# A helical minibinder against a MafI family immunity protein

A tryptophan lies at the heart of this site, offering its broad ring to a partner amid helices rich in acidic side chains. It belongs to the target, a MafI family immunity protein from the Telluria group. The binder is a 94-residue minibinder that meets the site with two helices.

Target sequence: MLLEKAQDLLSPEVFQEHEITLTQMADFIEHNELGLAFVWLKSIAEESQWDSVELLNTLLLAAENMNRTDDGNALRQRLRELA

Starting binder sequence: MTKKELKRKILRLLRELVYKLYKIMRGSGDIDSELFDDFADLLDEVKKDLEKGVKDLSEKWKEVVKKEPIKEIREIIEETIKKIVELVKESQSQ

Predicted starting complex, target first:
């Protein structure tokens, strides 16, 4: 699952800093609220790991699979800024 | 407090509100997907334009609170709005 792959790309420090948000994300996934799970994970990346190309590419793939066009556009723009 | 820090605190309060409402609505079996689409739009507005996003959020939630029969939901929304207003006031006194 792309969201779980993206979660695994969080550094240990970021994972620990956002433990509450990640617990809520797991609850969303358990109950098939994948849109909310994506929004929560993207917010963690935006706050704490917005320079990770591998994480951002994985989030972009997730956004595309979920037809989240606005999120995909924002992620592509950020990836261009990092190139 | 910087504008970046204020925005981050406001977004965290809004995510907390969304999660609390999700828990209540999941328990009742009455999930309203239109409401969560509105949440996503309001979060995006706050990210893009803090003052406009906070204003639109305040106006939207006053309407929701007026029509919401469940007291717990009304109280959670009202409490979150108060915290956001207080944060904005604190940032302006700096």
């Amino acid at each position: 699952m792309l969201l779980e792959k993206a979660q695994d790309l969080l550094s240990p420090e970021v994972f620990q800093e956002h433990e509450i948000t990640l617990t809520q994300m797991a609850d969303f996934i358990e109950h098939n609220e994948l849109g909310l799970a994506f929004v929560w994970l993207k917010s963690i990346a935006e706050e704490s790991q917005w320079d990770s190309v591998e994480l951002l590419n994985t989030l972009l793939l997730a956004a595309e699979n979920m037809n989240r066009t606005d999120d995909g556009n924002a992620l592509r723009q950020r990836l261009r800024e990092l190139a | 407090m910087t504008k970046k820090e204020l925005k981050r605190k406001i977004l965290r309060l809004l995510r907390e509100l969304v999660y609390k409402l999700y828990k209540i609505m999941r328990g009742s079996g009455d999930i309203d997907s239109e409401l969560f689409d509105d949440f996503a739009d309001l979060l995006d507005e706050v990210k893009k334009d803090l003052e406009k996003g906070v204003k639109d959020l305040s106006e939207k939630w006053k309407e929701v609170v007026k029509k919401e029969p469940i007291k717990e939901i009304r109280e959670i929304i009202e409490e979150t709005i108060k915290k956001i207003v207080e944060l904005v006031k604190e940032s302006q006194s700096q």

Nothing here is measured: every structure and every effect on binding is a prediction. Each mutant is made from the best design so far, called the reference, and is compared with it.

## Helix 1 and the surface around the tryptophan

At the start, binder R15 and V18 rest against the target's tryptophan, W40. Binder R8, R12 and R15 meet target E47, while binder Y19, Y22, K23 and R26 face the stretch around target D27, F28 and H31.

In a word, the prediction for R12N with Y19W and R26S is worse. The binder loses the salt bridge from R12 to target E47 and the hold of R26 on target D27 and H31. Its W19 covers the same residues as the tyrosine but makes no hydrogen bond to target D27. Any of these polar losses could contribute.

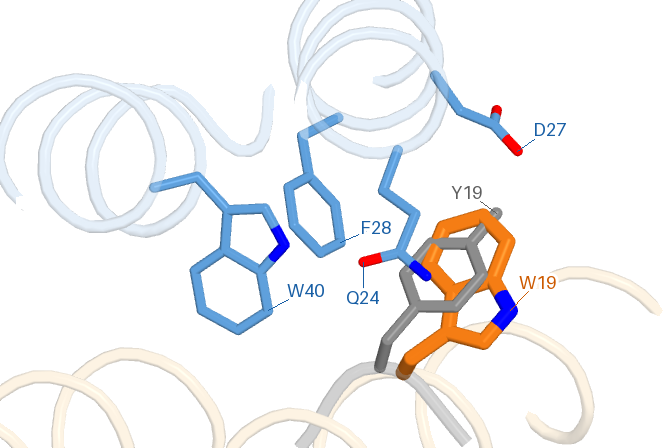
Y19W beside target Q24, D27, F28 and W40, with the old side chain gray, the new one orange and target residues blue. Throughout, dashed lines are the polar contacts of just the one model drawn; only those that persist from model to model count as bonds in the text.

For the mutant carrying R8S, R12P and V18T, the computed verdict is an equivalent binder. Binder positions 8 and 12 let go of target E47, while T18 touches target L36 as well as W40, and binder Y22 gains contact with target D27. The R12 salt bridge appears dispensable, although the gains could mask a cost. The reference stays.

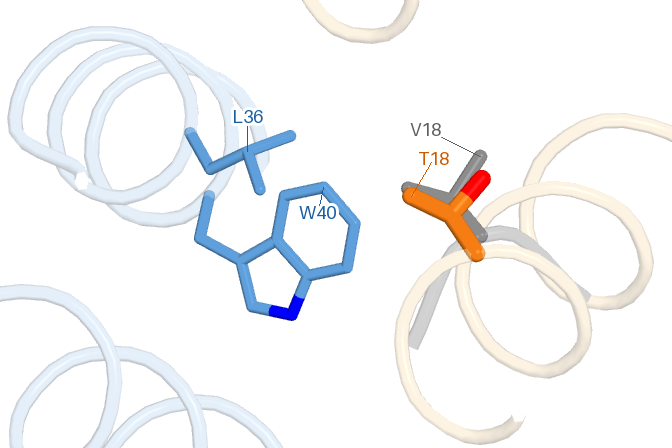
V18T with target L36 and W40.

With R8K and R15M, the binder is predicted to hold the target about as firmly. Binder K8 only grazes target E47, and M15 stays against target W40 but gives up the arginine's contacts with S43 and E47. Methionine's long, flexible chain may preserve enough of the packing. Neither mutation is kept.

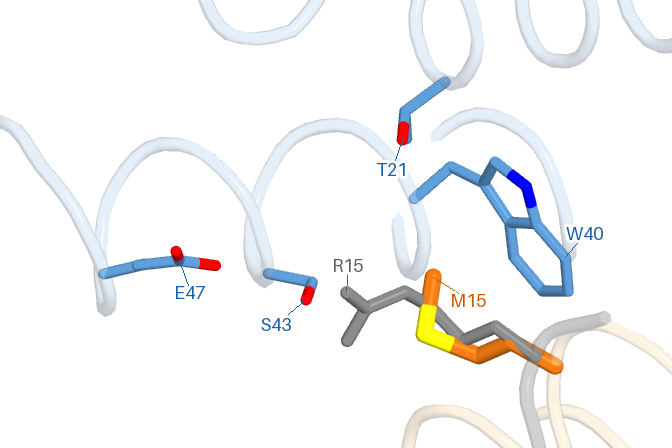
R15M with target T21, W40, S43 and E47.

Once Y19R and K23A are introduced, the binder is expected to be far weaker. In the reference, binder Y19 lies across target Q24, D27 and F28 and hydrogen-bonds to D27, with which binder K23 forms a salt bridge. The mutant cannot be placed reliably on the target, so the loss of the aromatic ring is only a plausible cause.

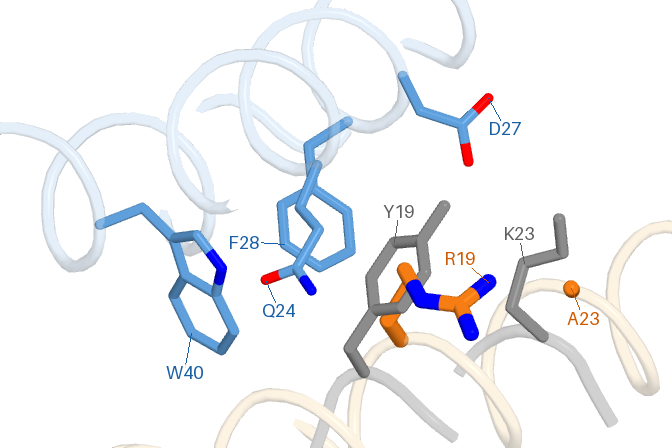
Y19R and K23A with target Q24, D27, F28 and W40.

## Both helices along the target's W40 to E47 stretch

The prediction for R12F with K47F comes down to one word: better. Binder K47 forms a salt bridge with target E46 but also sits near the positive charge of target K42. F47 instead packs against E46, which may relieve that repulsion. Binder F12 has no lasting partner, and R15 gains hydrogen bonds to target T21 and S43. The credit cannot be divided, and both mutations enter the new reference.

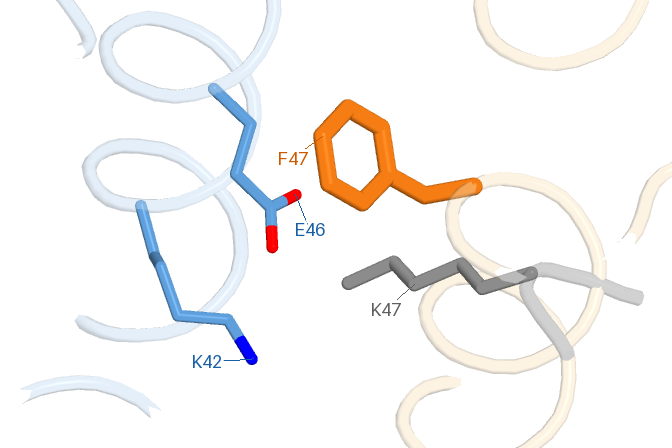
K47F with target K42 and E46.

The modelled verdict on V18T with L43Q is an equivalent binder. Binder T18 keeps the valine's contact with target W40, whereas Q43 only brushes target V39 and W40 in place of the leucine's packing on the ring. This edge of the tryptophan seems to tolerate some polarity, but the reference is unchanged.

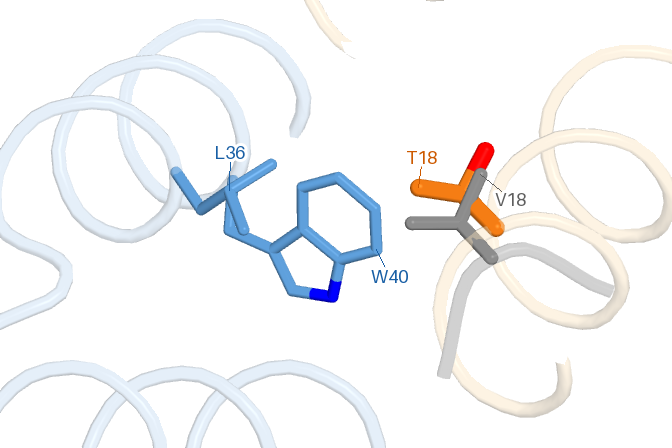
V18T beside target L36 and W40.

With E16R and V18L, the predicted grip on the target loosens. Reversing the charge at binder position 16 removes a hydrogen bond to target Q24. Binder L18 still meets target W40, but nearby R15 loses its hydrogen bonds to target T21 and S43. Either the new charge or the added bulk could be disturbing this polar network.

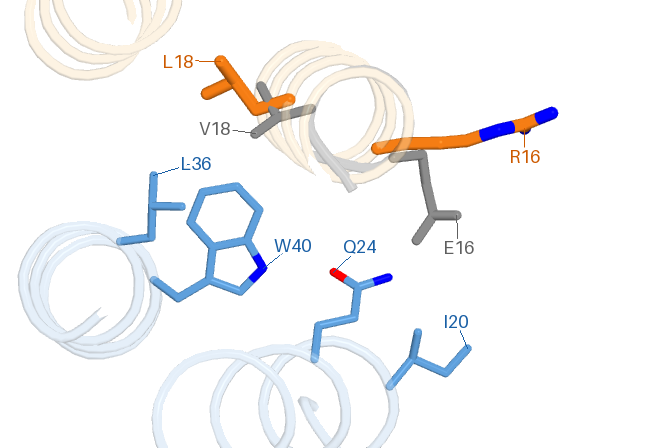
V18L and E16R with target I20, Q24, L36 and W40.

Introducing R15I, Y22N and F47L makes a far weaker binder in the prediction. In the reference, binder R15 spans target T21, W40, S43 and E47, binder Y22 leans on target F28, and binder F47 on target E46. Each replacement is smaller and may leave its surface poorly covered, but no dependable bound structure emerges to show which matters.

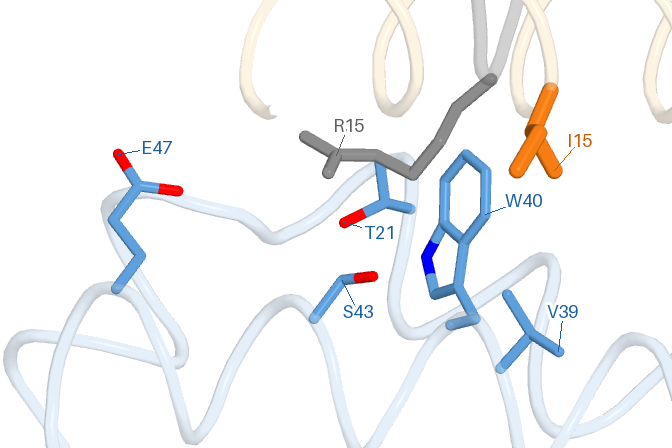
R15I with target T21, V39, W40, S43 and E47.

## The end of helix 1 and the adjoining loop

Summed up in a word, R26H with L43Q is computed to be worse. Binder H26 still touches target H31 but loses the arginine's hydrogen bond to it and the salt bridge to target D27. Binder Y22 picks up a hydrogen bond to H31, and Q43 again makes only glancing contact. Since L43Q is tolerated alongside V18T, suspicion falls on the shorter, mostly uncharged histidine.

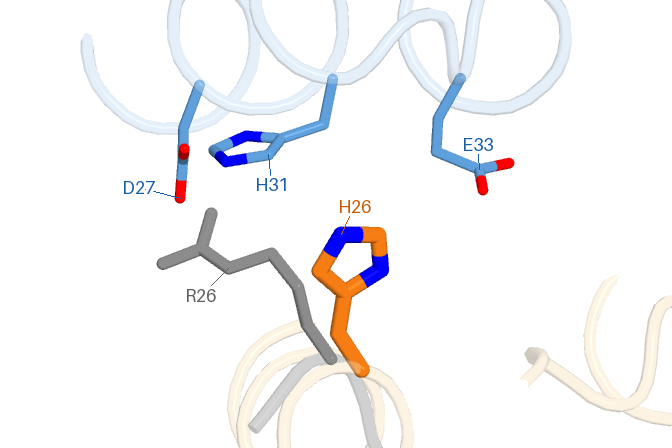
R26H with target D27, H31 and E33.

For R15N, Y19W and I31L together, the predicted verdict is a severely impaired binder. Binder N15 retains only the contact with target W40, W19 again lacks the hydrogen bond to target D27, and L31 skims target H31 and E33. The whole binder shifts, and its E16 parts from target Q24. The lost polar bonds may be what keeps helix 1 in register.

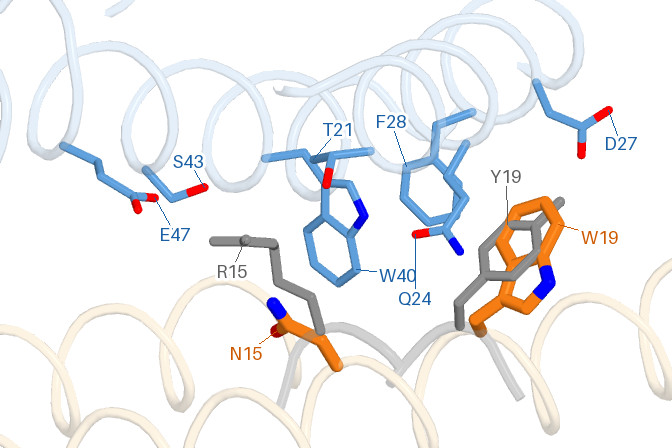
Y19W and R15N with target T21, Q24, D27, F28, W40, S43 and E47.

## Helix 2 and the target's R68

With I31S and A40R, the binder is expected to hold the target less firmly. Binder S31 loses a faint contact with target E33. Where binder A40 touches target V39, R40 also reaches G35 and L36, but it brings a positive charge close to target R68. Binder R15 meanwhile loses its bonds to target T21 and E47. Repulsion and crowding may outweigh the extra packing.

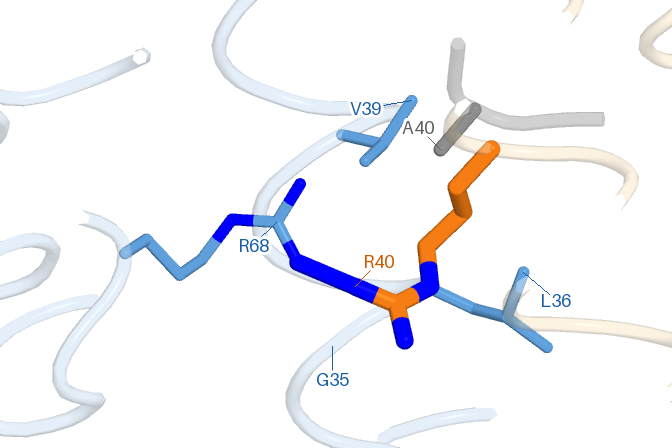
A40R with target G35, L36, V39 and R68.

Once K3L and D37E are in place, the modelled binder becomes tighter. Binder D37 has no stable partner, but glutamate, longer by one methylene group, forms a salt bridge with target R68. Binder position 3 stays out of contact, so the bridge is the likelier explanation, though it is not tested alone. Both mutations pass into the reference.

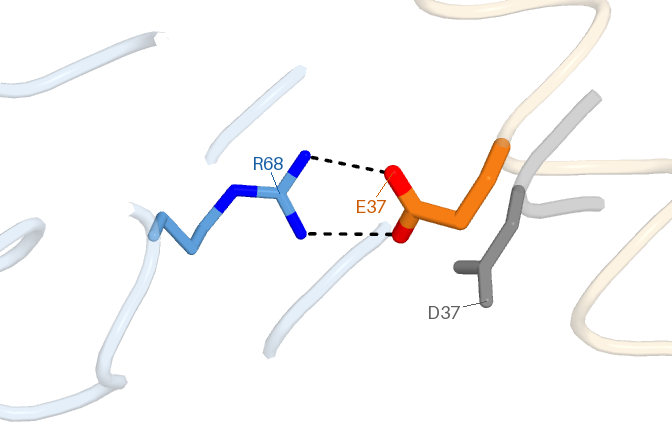
D37E with target R68.

Put briefly, F12L with Y19L and E37L is predicted to be far worse. Binder F12 only just reaches target I20 in the reference, so the other changes look more consequential. Leucine can supply neither the hydrogen bond from binder Y19 to target D27 nor the charge that pairs binder E37 with target R68. This remains an inference, because the mutant's position on the target is uncertain.

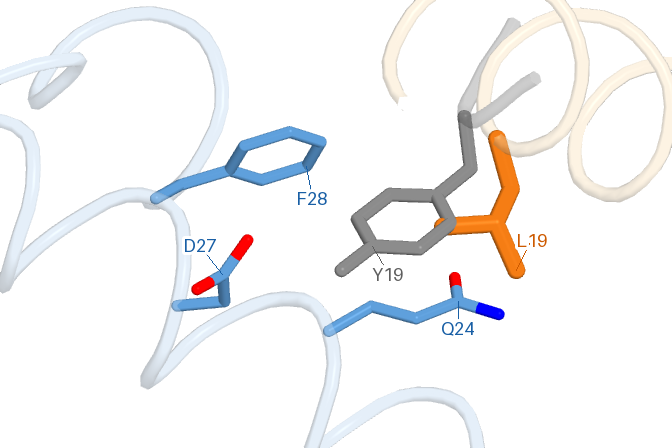
Y19L with target Q24, D27 and F28.

## The acidic flanks of the site

The computed verdict on K4R with L11K is a greatly impaired binder. Neither position has a regular partner in the reference. Now binder R4 grazes target E47, K11 pairs with target E46, and K23 pairs with target D27. However, the salt bridges from binder R26 to target D27 and from binder E37 to target R68 disappear. These distant losses may count for more than the gains.

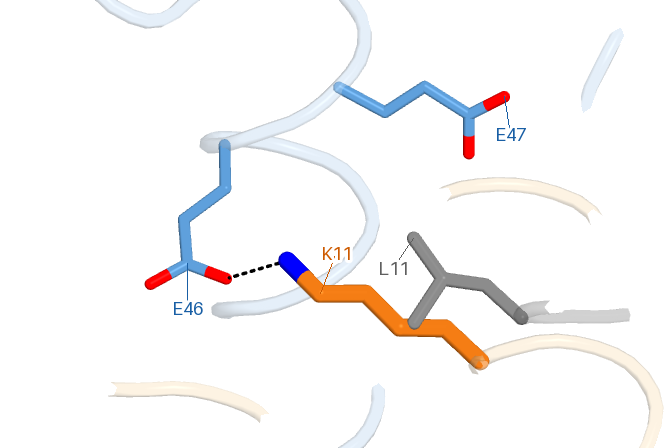
L11K with target E46 and E47.

With K4R, L11K and S33H, the binder is modelled to hold about as firmly as the reference, which stays. Binder R4 hydrogen-bonds to the backbone of target E47, and K11 bridges target E46 and E47. Binder H33 packs against and hydrogen-bonds to target E33, which the serine does not engage. Only S33H separates this mutant from the previous one, so it accounts for the recovery, perhaps by securing the opposite end of the interface.

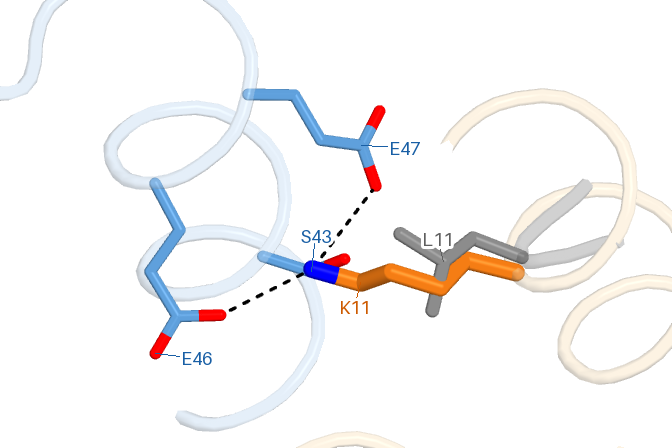
L11K with target S43, E46 and E47.

Once L11K, S33H and F36L are introduced, the predicted binding tightens. Binder K11 again pairs with target E46 and E47, and H33 with target E33. Binder L36 rests on the target's own L36, as the phenylalanine does, while binder L43 and F47 gain packing on target W40 and W50, respectively. The advantage over the previous mutant could come from the smaller side chain at 36 or from retaining K4. This mutant becomes the reference.

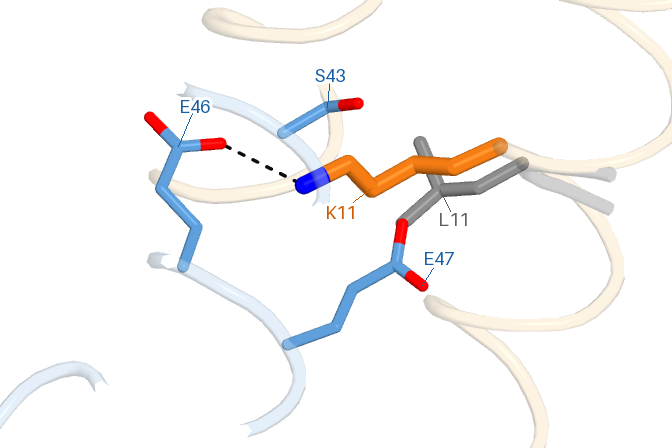
L11K beside target S43, E46 and E47.

One word covers the prediction for R26S with I31N: worse. Binder S26 gives up the arginine's contacts with target D27 and H31, and N31 loses a light touch on target E33. Binder K23 and Y22 form bonds to target D27 and H31 instead, apparently without making up the loss. Neither mutation is kept.

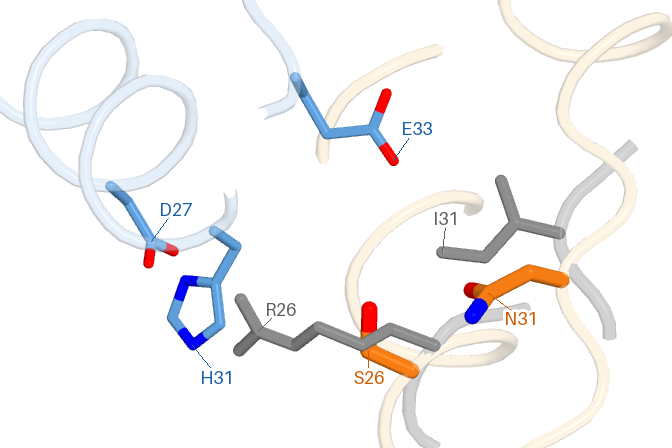
R26S and I31N with target D27, H31 and E33.

## The interface as a whole

The best design carries K3L, L11K, R12F, S33H, F36L, D37E and K47F. It is predicted to bind far better than the starting design, and its interface is modelled with confidence.

Final binder sequence: MTLKELKRKIKFLLRELVYKLYKIMRGSGDIDHELLEDFADLLDEVFKDLEKGVKDLSEKWKEVVKKEPIKEIREIIEETIKKIVELVKESQSQ

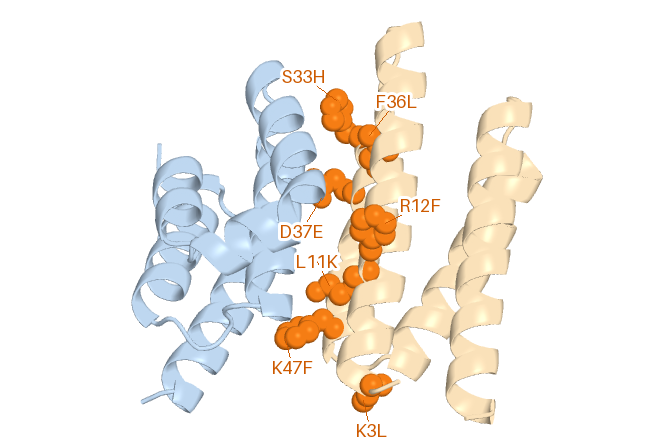
The final complex, with the target pale blue, the binder pale orange and the side chains that differ from the start shown as orange spheres.

On binder helix 1, the predictions favor side chains that combine packing with polar bonds: tyrosine at 19 against target Q24, D27 and F28, and arginine at 26 against target D27 and H31. Every mutant that replaces either fares worse, though always in company with other mutations. Binder position 15 suits a long side chain over target W40, with arginine adding polar bonds and methionine tolerated. Valine or threonine serves at binder position 18, supported by E16 at target Q24 and Y22 at target F28.

Around this core, the favored binder places glutamate at 37 against target R68 and phenylalanine at 47 against target E46 and W50. Lysine at 11 meets target E46 and E47, but comes out ahead only in the design that also has histidine at 33 and leucine at 36. The predictions discourage combinations that shorten binder residues 15 or 26, reverse the charge at 16, or put a positive charge beside target R68. Here a new salt bridge appears to pay only when the main contacts elsewhere survive it.